The target is peptide methionine sulfoxide reductase MsrA.

Target sequence: MSDASHDDELETATLGGGCFWCVEAVLKELDGVRSVTSGYAGGHVEDPSYEAVCRGETGHAEVVQVAFAPETIAFRDLLEVFFTIHTPTTLNREGPDVGSQYRSAVYYHNDEQRRVVESVIGELEPLYDDDIVTEVEPLETFYPAEEYHQDYFDKNPSDTYCTVNVNPKLSKLREKHAELLA

Starting nanobody, numbered sequentially along the chain: QVQLVESGGGLVQAGGSLRLSCAVSGRNIHRMASGWFRQAPGKEREFVAGITPFIGTTYVADSAKGRFTISRDNAKNSVYLQMDSLKPEDTALYYCAAGYLSPDARPEEFADSDYWGQGTQVTVSS

Modelled complex:
Amino acid sequence: MSDASHDDELETATLGGGCFWCVEAVLKELDGVRSVTSGYAGGHVEDPSYEAVCRGETGHAEVVQVAFAPETIAFRDLLEVFFTIHTPTTLNREGPDVGSQYRSAVYYHNDEQRRVVESVIGELEPLYDDDIVTEVEPLETFYPAEEYHQDYFDKNPSDTYCTVNVNPKLSKLREKHAELLA
Amino acid sequence: QVQLVESGGGLVQAGGSLRLSCAVSGRNIHRMASGWFRQAPGKEREFVAGITPFIGTTYVADSAKGRFTISRDNAKNSVYLQMDSLKPEDTALYYCAAGYLSPDARPEEFADSDYWGQGTQVTVSS
């Protein structure tokens, strides 16, 4: 009997694509995703609060950190969903949310992730009228967001923001990537 | 840049109603705490009503409970104060305030709002 299951080996990805409630809600639906934690990365302030990030003085993006089983879902598949559900061509904005905290970003954990992200962006670039502006940088520190932000959509599915902004992204996930759903 | 612009003030007879509006530009009101303060001549500014960010818990000062209702319209990025059964003691300059406060902020924390309007005058005659 093996003490280590290959199904239990996890990789981690750190992705920003607008409001982390939206990205969390979508990525949690994927088969092979074991956890999604909302938080902050890419800025210069240690242990930031949500309020400080919103004031635009921390340099952080809203991100999710995803633990996933690569045997079930590849990092490339995760990225394809990620780029499907947000707009990577608008600097410091995602839909109605304007601010540097809503920028498209991938903070890579290793060189293989960097290579895969650059490959995916290269394949996607011809499909857009505008340049992809996704920030691609090494991850330094990930700061988890406050507990009331975690699982926000699950806790508050009737919130007006969620019904207007999250539900369309979930619909797009189901239409375009049904084969990846849990 | 964030601007808060109040409107809807004016002269009204006791027992009447007014609806104050605060249009917010530059930031998304859904993510902010917002509310209303008032200041009568010779008195300190006092909290009237507030709504916390996101889902939003509303608070109304004891002096206005049952008479004033705060609401928020995210599509218009605006916050409103419906004032019914107005009394002469409601006469004051009414200020809109908004800021980044915790979703569990208490009424006293609304005074620490990041942004304030210029105010709109409400005058209630006998």

All structures here, and all calls on whether an edit helps or hurts binding, are computed rather than measured.

## Step 1: CDR3

Edits to the nanobody: tyrosine 100 to arginine and aspartate 114 to serine. Predicted affinity: sharply down from the starting design, our initial reference.

In the reference, Tyr100 lies against the target's helical Glu51, Cys54 and Arg55, with a backbone hydrogen bond to Arg55. The binder's Asp114 forms a salt bridge with that same arginine. The variant cannot be placed reliably, but removing a negative partner while adding a positive charge nearby plausibly repels Arg55.

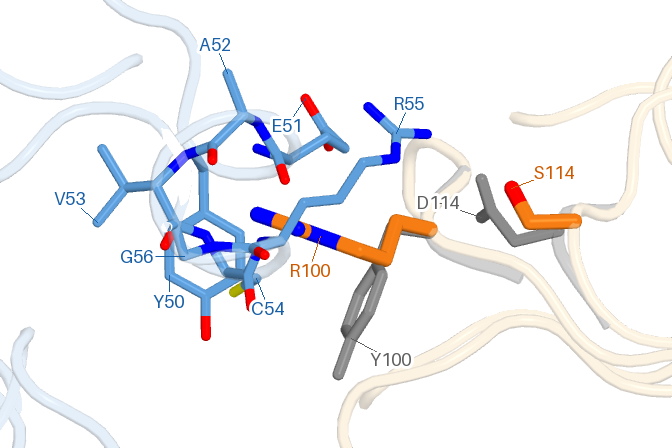
Tyrosine 100 to arginine and aspartate 114 to serine, overlaid on the reference pose near target Glu51, Cys54 and Arg55, with old side chains gray, new ones orange and target residues blue. Each close-up shows one of several predicted models, with close polar atoms joined by dashes; the description keeps to bonds found in a majority of the models.

## Step 2: CDR2 and CDR3

Here's what phenylalanine 54 to isoleucine plus serine 102 to asparagine does: it greatly lowers predicted affinity.

The binder's Phe54 nestles among the target's Trp21, Tyr50, Tyr148 and His149, whereas its Ser102 only grazes target Glu51. No dependable complex emerges. I suspect position 54, since isoleucine is hydrophobic but has no flat ring to offer those aromatic neighbours.

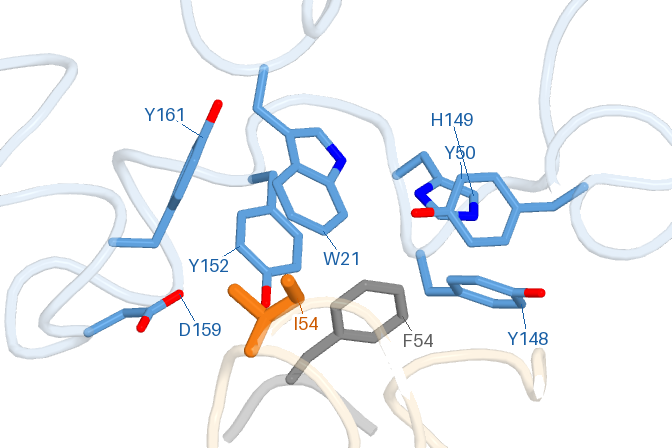
Phenylalanine 54 to isoleucine, with target Trp21, Tyr50, Tyr148 and His149.

## Step 3: CDR1 and CDR3

This variant carries arginine 27 to tryptophan, arginine 31 to methionine and proline 103 to leucine, and its predicted binding is far weaker than the reference's.

The binder's Arg31 hydrogen-bonds to the target's Tyr50, Tyr102 and Tyr161, pairs with Asp97 and touches Cys19. Methionine cannot reproduce that polar network. The binder's Pro103 rests on target Tyr148, while its Arg27 just brushes Cys54 and Arg55. With the variant's placement uncertain, position 31 is only the likeliest culprit.

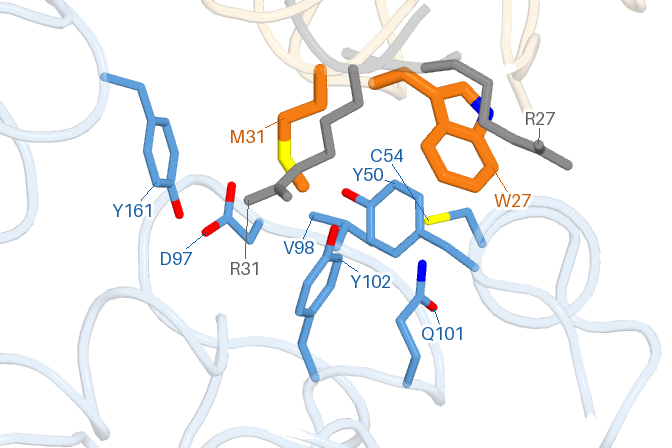
Arginine 31 to methionine and arginine 27 to tryptophan, with target Tyr50, Cys54, Asp97, Tyr102 and Tyr161.

## Step 4: CDR1 and CDR2

In the modelled complex, the variant with arginine 27 to lysine and phenylalanine 54 to asparagine binds much less favorably than the reference.

Its position on the target is unresolved. Lysine keeps the charge at a peripheral site, whereas asparagine puts a small polar group where a ring filled the target's aromatic cluster. As in step 2, losing that ring seems the better explanation.

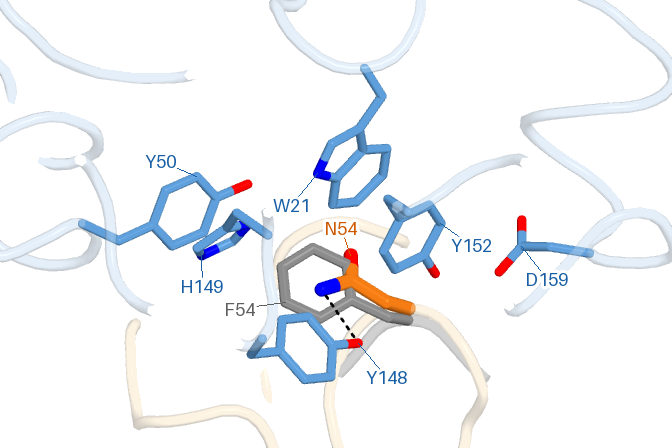
Phenylalanine 54 to asparagine, with target Trp21, Tyr50, Tyr148 and His149.

## Step 5: CDR2 and CDR3

With isoleucine 55 to arginine and tyrosine 100 to lysine, predicted affinity falls steeply.

The binder's Ile55 leans on target Asn156, and arginine is a much longer, charged replacement. Lysine at 100 trades a broad ring for a flexible chain and could bring positive charge near the target's Arg55. No trustworthy pose is available to test either idea.

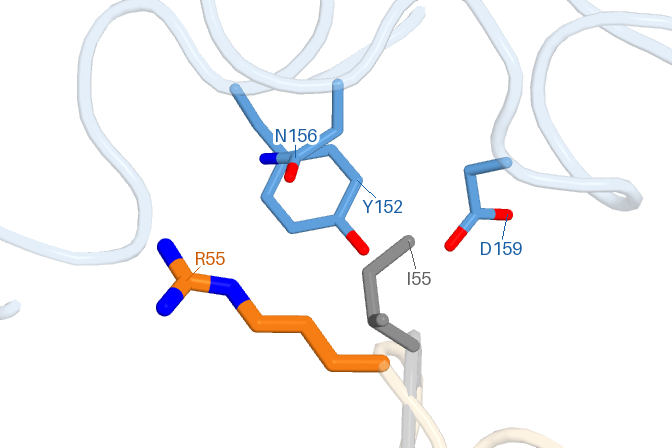
Isoleucine 55 to arginine, overlaid on the reference pose near target Tyr152, Asn156 and Asp159.

## Step 6: CDR1 and CDR3

Change: arginine 31 to threonine, leucine 101 to glycine and serine 102 to alanine. Predicted hold on the target: much looser.

The binder's Leu101 and Ser102 only skim target Glu51, though glycine may make the loop floppier. Threonine is polar, but probably too short to bridge target Tyr50 and Asp97 as Arg31 does. The variant finds no convincing placement.

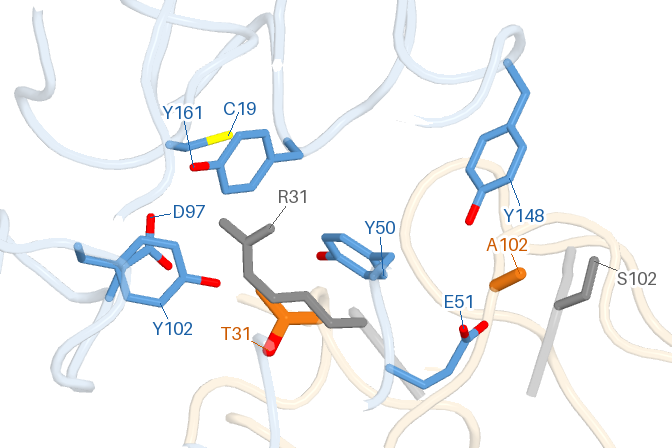
Arginine 31 to threonine and serine 102 to alanine, with target Tyr50, Glu51, Asp97, Tyr102 and Tyr161.

## Step 7: CDR3

Edits: leucine 101 to valine and aspartate 114 to glycine. Predicted affinity: sharply down.

Valine is a modest change at a position with little contact, while glycine deletes the salt bridge to target Arg55. The complex becomes uncertain even with the binder's Tyr100 intact, which suggests that the charge pair matters in its own right.

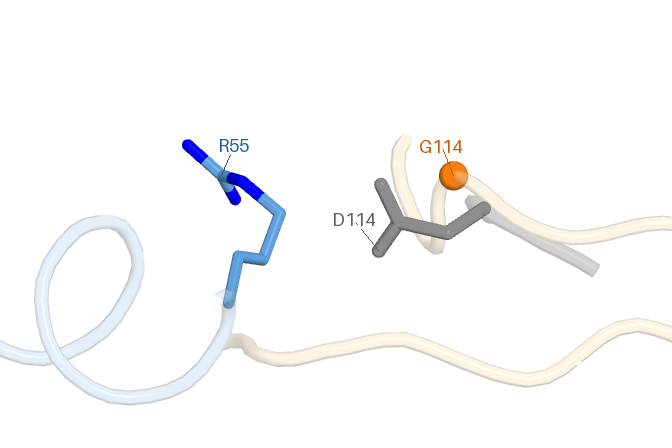
Aspartate 114 to glycine, with target Arg55.

## Step 8: CDR1

Here's what histidine 30 to phenylalanine plus arginine 31 to histidine does: it raises predicted affinity, making this variant the reference.

The binder's His30 touches target Tyr161 and hydrogen-bonds to Asp159. Phe30 gives up that bond but lies against both residues and also reaches Trp21.

At position 31, histidine keeps the hydrogen bond to target Tyr50 and the contact with Tyr161, though no longer a hydrogen bond there. It touches and hydrogen-bonds to Asp97 in place of the salt bridge, and lets go of Cys19 and Tyr102. Added aromatic packing and a compact polar ring may outweigh those losses, but the two edits cannot be credited separately.

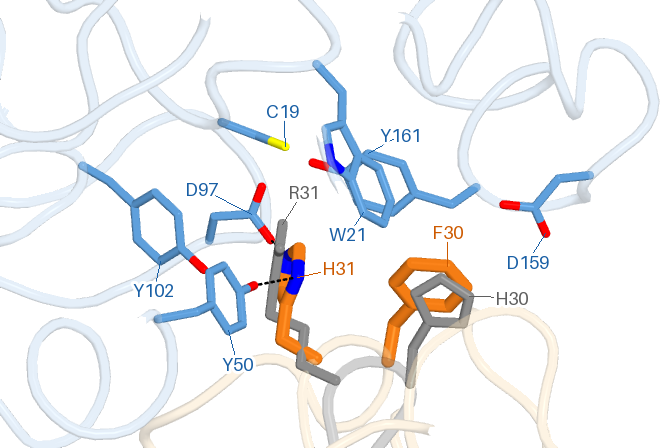
Arginine 31 to histidine and histidine 30 to phenylalanine, with target Trp21, Tyr50, Asp97, Asp159 and Tyr161.

## Step 9: Positions 102 and 108

This variant carries serine 102 to proline and glutamate 108 to serine, and its predicted binding is stronger than the reference's. Both edits carry forward.

The binder's Pro102 sits against target Glu51, which serine only grazed. Proline also restricts the backbone and may help hold CDR3 in shape. Position 108 makes no lasting contact before or after, so contacts cannot explain any part it plays. Elsewhere, the binder's His31 loses its packing against target Asp97 but keeps the hydrogen bond.

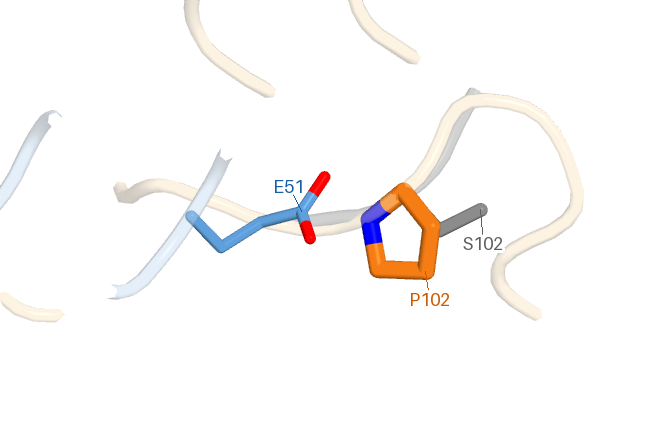
Serine 102 to proline, with target Glu51.

## Step 10: Positions 30, 34 and 55

In the modelled complex, the variant with phenylalanine 30 to tyrosine, serine 34 to threonine and isoleucine 55 to glycine binds more favorably. It becomes the reference.

Going into this step, the binder's Phe30 contacts target Trp21 and Tyr161. Tyr30 keeps both, rests on Asp159 and adds hydrogen bonds to Tyr152 and Asp159, so its hydroxyl seems to suit the polar edge of this aromatic patch.

The binder's Ile55 by now only brushes the target, and glycine there makes no steady contact. Nor does position 34, before or after. Tyr30 is the most visible explanation, though it is not tested alone.

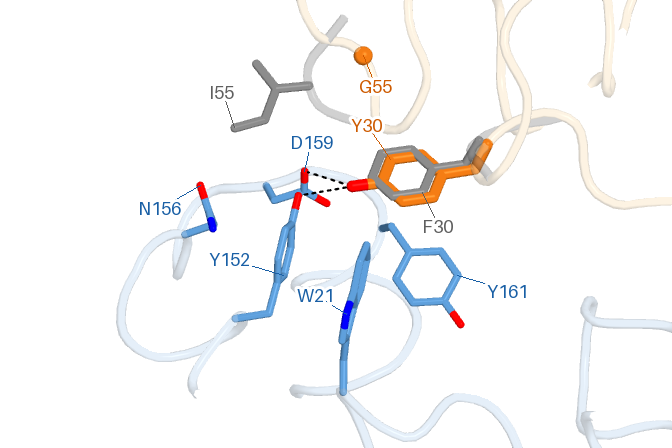
Phenylalanine 30 to tyrosine and isoleucine 55 to glycine, with target Trp21, Tyr152, Asn156, Asp159 and Tyr161.

## Step 11: CDR1 and CDR3

With glycine 26 to tryptophan and tyrosine 100 to glutamine, predicted affinity drops heavily.

The binder's Gly26 is just within reach of target Val98, and tryptophan could crowd that spot or distort the loop. Glutamine removes the ring lying on the target's Glu51, Cys54 and Arg55. The modelled placement is too doubtful to separate these effects.

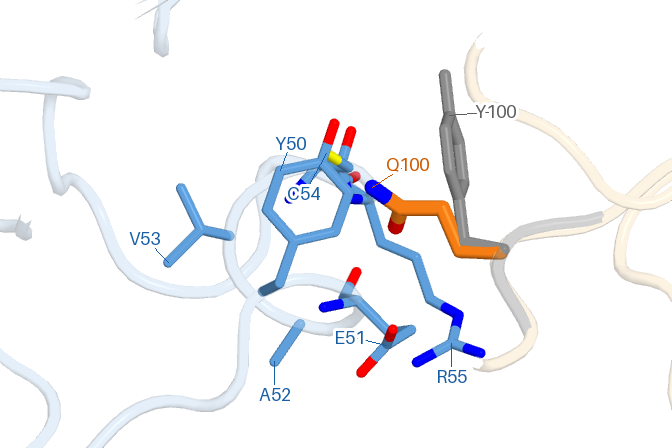
Tyrosine 100 to glutamine, overlaid on the reference pose near target Glu51, Cys54 and Arg55.

## Step 12: CDR1 and CDR3

Change: histidine 31 to arginine and proline 102 to serine, both restoring starting residues. Predicted hold on the target: looser.

Arg31 regains its salt bridge to target Asp97 and its hydrogen bonds to Tyr102 and Tyr161. However, the binder's Asn28 loses its own hydrogen bond to Asp97, and its Ser102 slips back to grazing Glu51. Arginine may be competing with Asn28 for the same partner. A residue that makes more contacts does not guarantee a better interface overall.

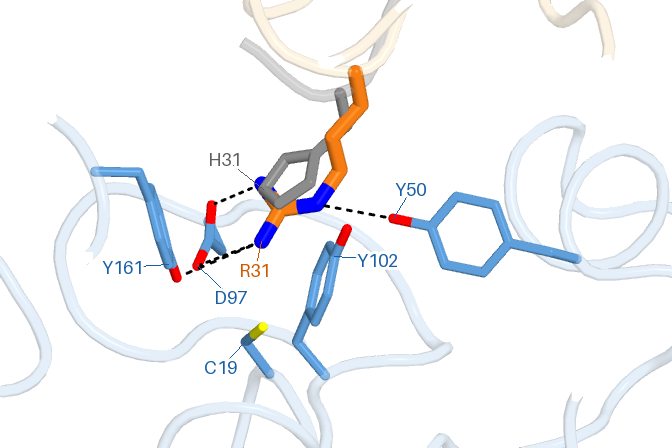
Histidine 31 to arginine, with target Cys19, Tyr50, Asp97, Tyr102 and Tyr161.

## Step 13: CDR1 and CDR3

Edits: histidine 31 to tyrosine and proline 103 to glutamine. Predicted affinity: sharply down.

No reliable pose results. Tyrosine can hydrogen-bond, but its larger, rigid ring may not fit where His31 links target Tyr50 and Asp97. Glutamine also removes the proline that meets target Tyr148, possibly relaxing CDR3.

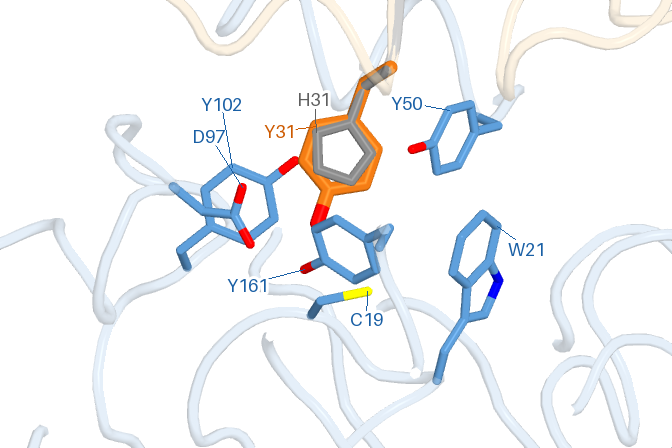
Histidine 31 to tyrosine, overlaid on the reference pose near target Tyr50, Asp97 and Tyr161.

## Step 14: CDR1 and CDR3

Here's what histidine 31 to serine, tyrosine 100 to alanine and aspartate 114 to glycine do together: they greatly lower predicted affinity.

All three shrink contacting side chains. Serine probably cannot span target Tyr50 and Asp97, while the other two edits strip the ring and the counter-charge from target Arg55. The variant has no well-defined position on the target.

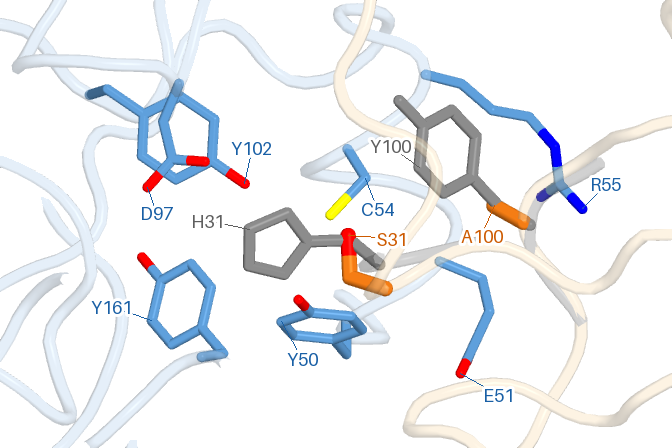
Histidine 31 to serine and tyrosine 100 to alanine, overlaid on the reference pose near target Tyr50, Cys54, Arg55 and Asp97.

## Step 15: CDR1 and CDR3

This variant carries histidine 31 to valine, tyrosine 100 to phenylalanine and proline 103 to alanine, and its predicted binding is far weaker than the reference's.

The binder's Phe100 keeps all of tyrosine's contacts, including the backbone hydrogen bond, and its Ala103 still meets target Tyr148. Val31, however, loses the hydrogen bonds to the target's Tyr50 and Asp97 and the contact with Tyr161, and only skims Tyr50 and Tyr102. That points to position 31, although a cost from the other edits cannot be excluded.

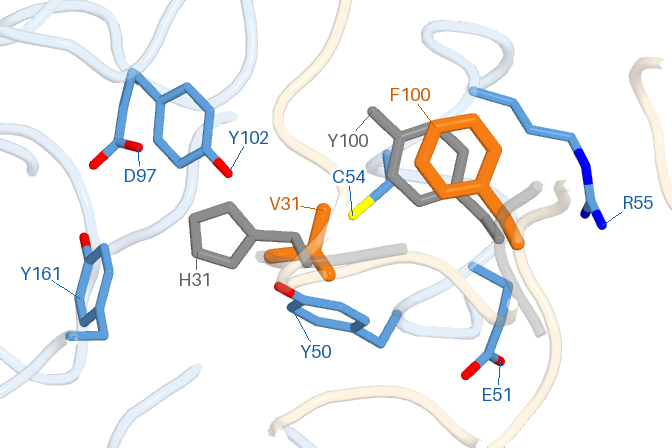
Tyrosine 100 to phenylalanine and histidine 31 to valine, with target Tyr50, Glu51, Cys54, Arg55, Asp97 and Tyr161.

## Step 16: CDR1 and CDR3

In the modelled complex, the variant with glycine 26 to threonine, tyrosine 100 to aspartate and leucine 101 to lysine binds much less favorably.

On paper, the new aspartate could pair with target Arg55 and the lysine with target Glu51, yet no credible pose appears. Aspartate lacks the ring's packing surface and might itself repel Glu51. Threonine could also strain a backbone suited to glycine.

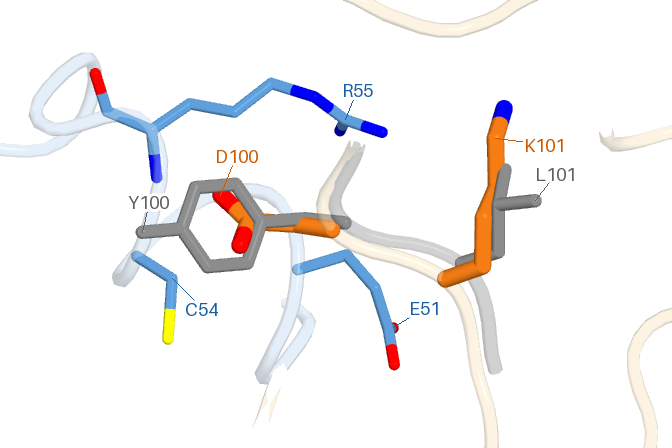
Tyrosine 100 to aspartate and leucine 101 to lysine, overlaid on the reference pose near target Glu51, Cys54 and Arg55.

## The resulting design

The best design is the step 10 variant, with a confidently modelled interface and far better predicted binding than the start. It differs by Tyr30, His31, Thr34, Gly55, Pro102 and Ser108.

Final sequence: QVQLVESGGGLVQAGGSLRLSCAVSGRNIYHMATGWFRQAPGKEREFVAGITPFGGTTYVADSAKGRFTISRDNAKNSVYLQMDSLKPEDTALYYCAAGYLPPDARPSEFADSDYWGQGTQVTVSS

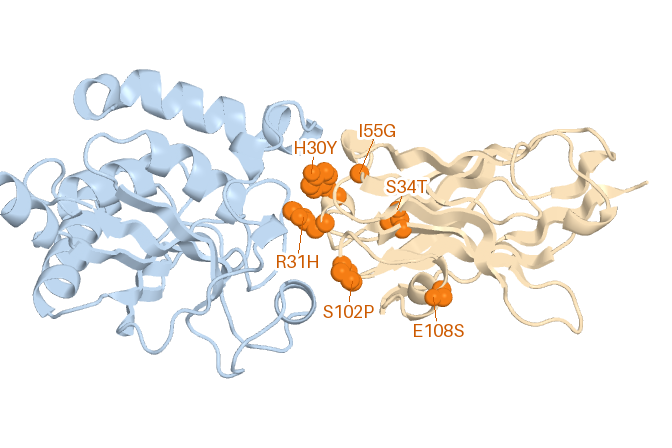
The whole final complex, with the target pale blue, the binder pale orange and side chains that differ from the start as orange spheres.

## What MsrA wants from a binder

Every step combines edits, so these preferences are inferences. In CDR1, the predictions favor tyrosine at 30, packing against target Trp21 and Tyr161 while hydrogen-bonding to Tyr152 and Asp159. At 31 they favor histidine linking target Tyr50 and Asp97, with the binder's Asn28 also bonding to Asp97. Arginine is workable at 31, but variants with methionine, threonine, serine, valine or tyrosine there all fare badly.

In CDR2, they favor phenylalanine at 54 for the target's aromatic cluster, while position 55 can do without a side chain. In CDR3, they favor an aromatic ring at 100, preferably tyrosine, against the target's Glu51 to Arg55 stretch. Prolines at 102 and 103 meet target Glu51 and Tyr148, and aspartate at 114 pairs with target Arg55.

The predictions argue against replacing the rings at 54 or 100 with non-aromatic side chains, removing the acid at 114, or putting a short or nonpolar residue at 31.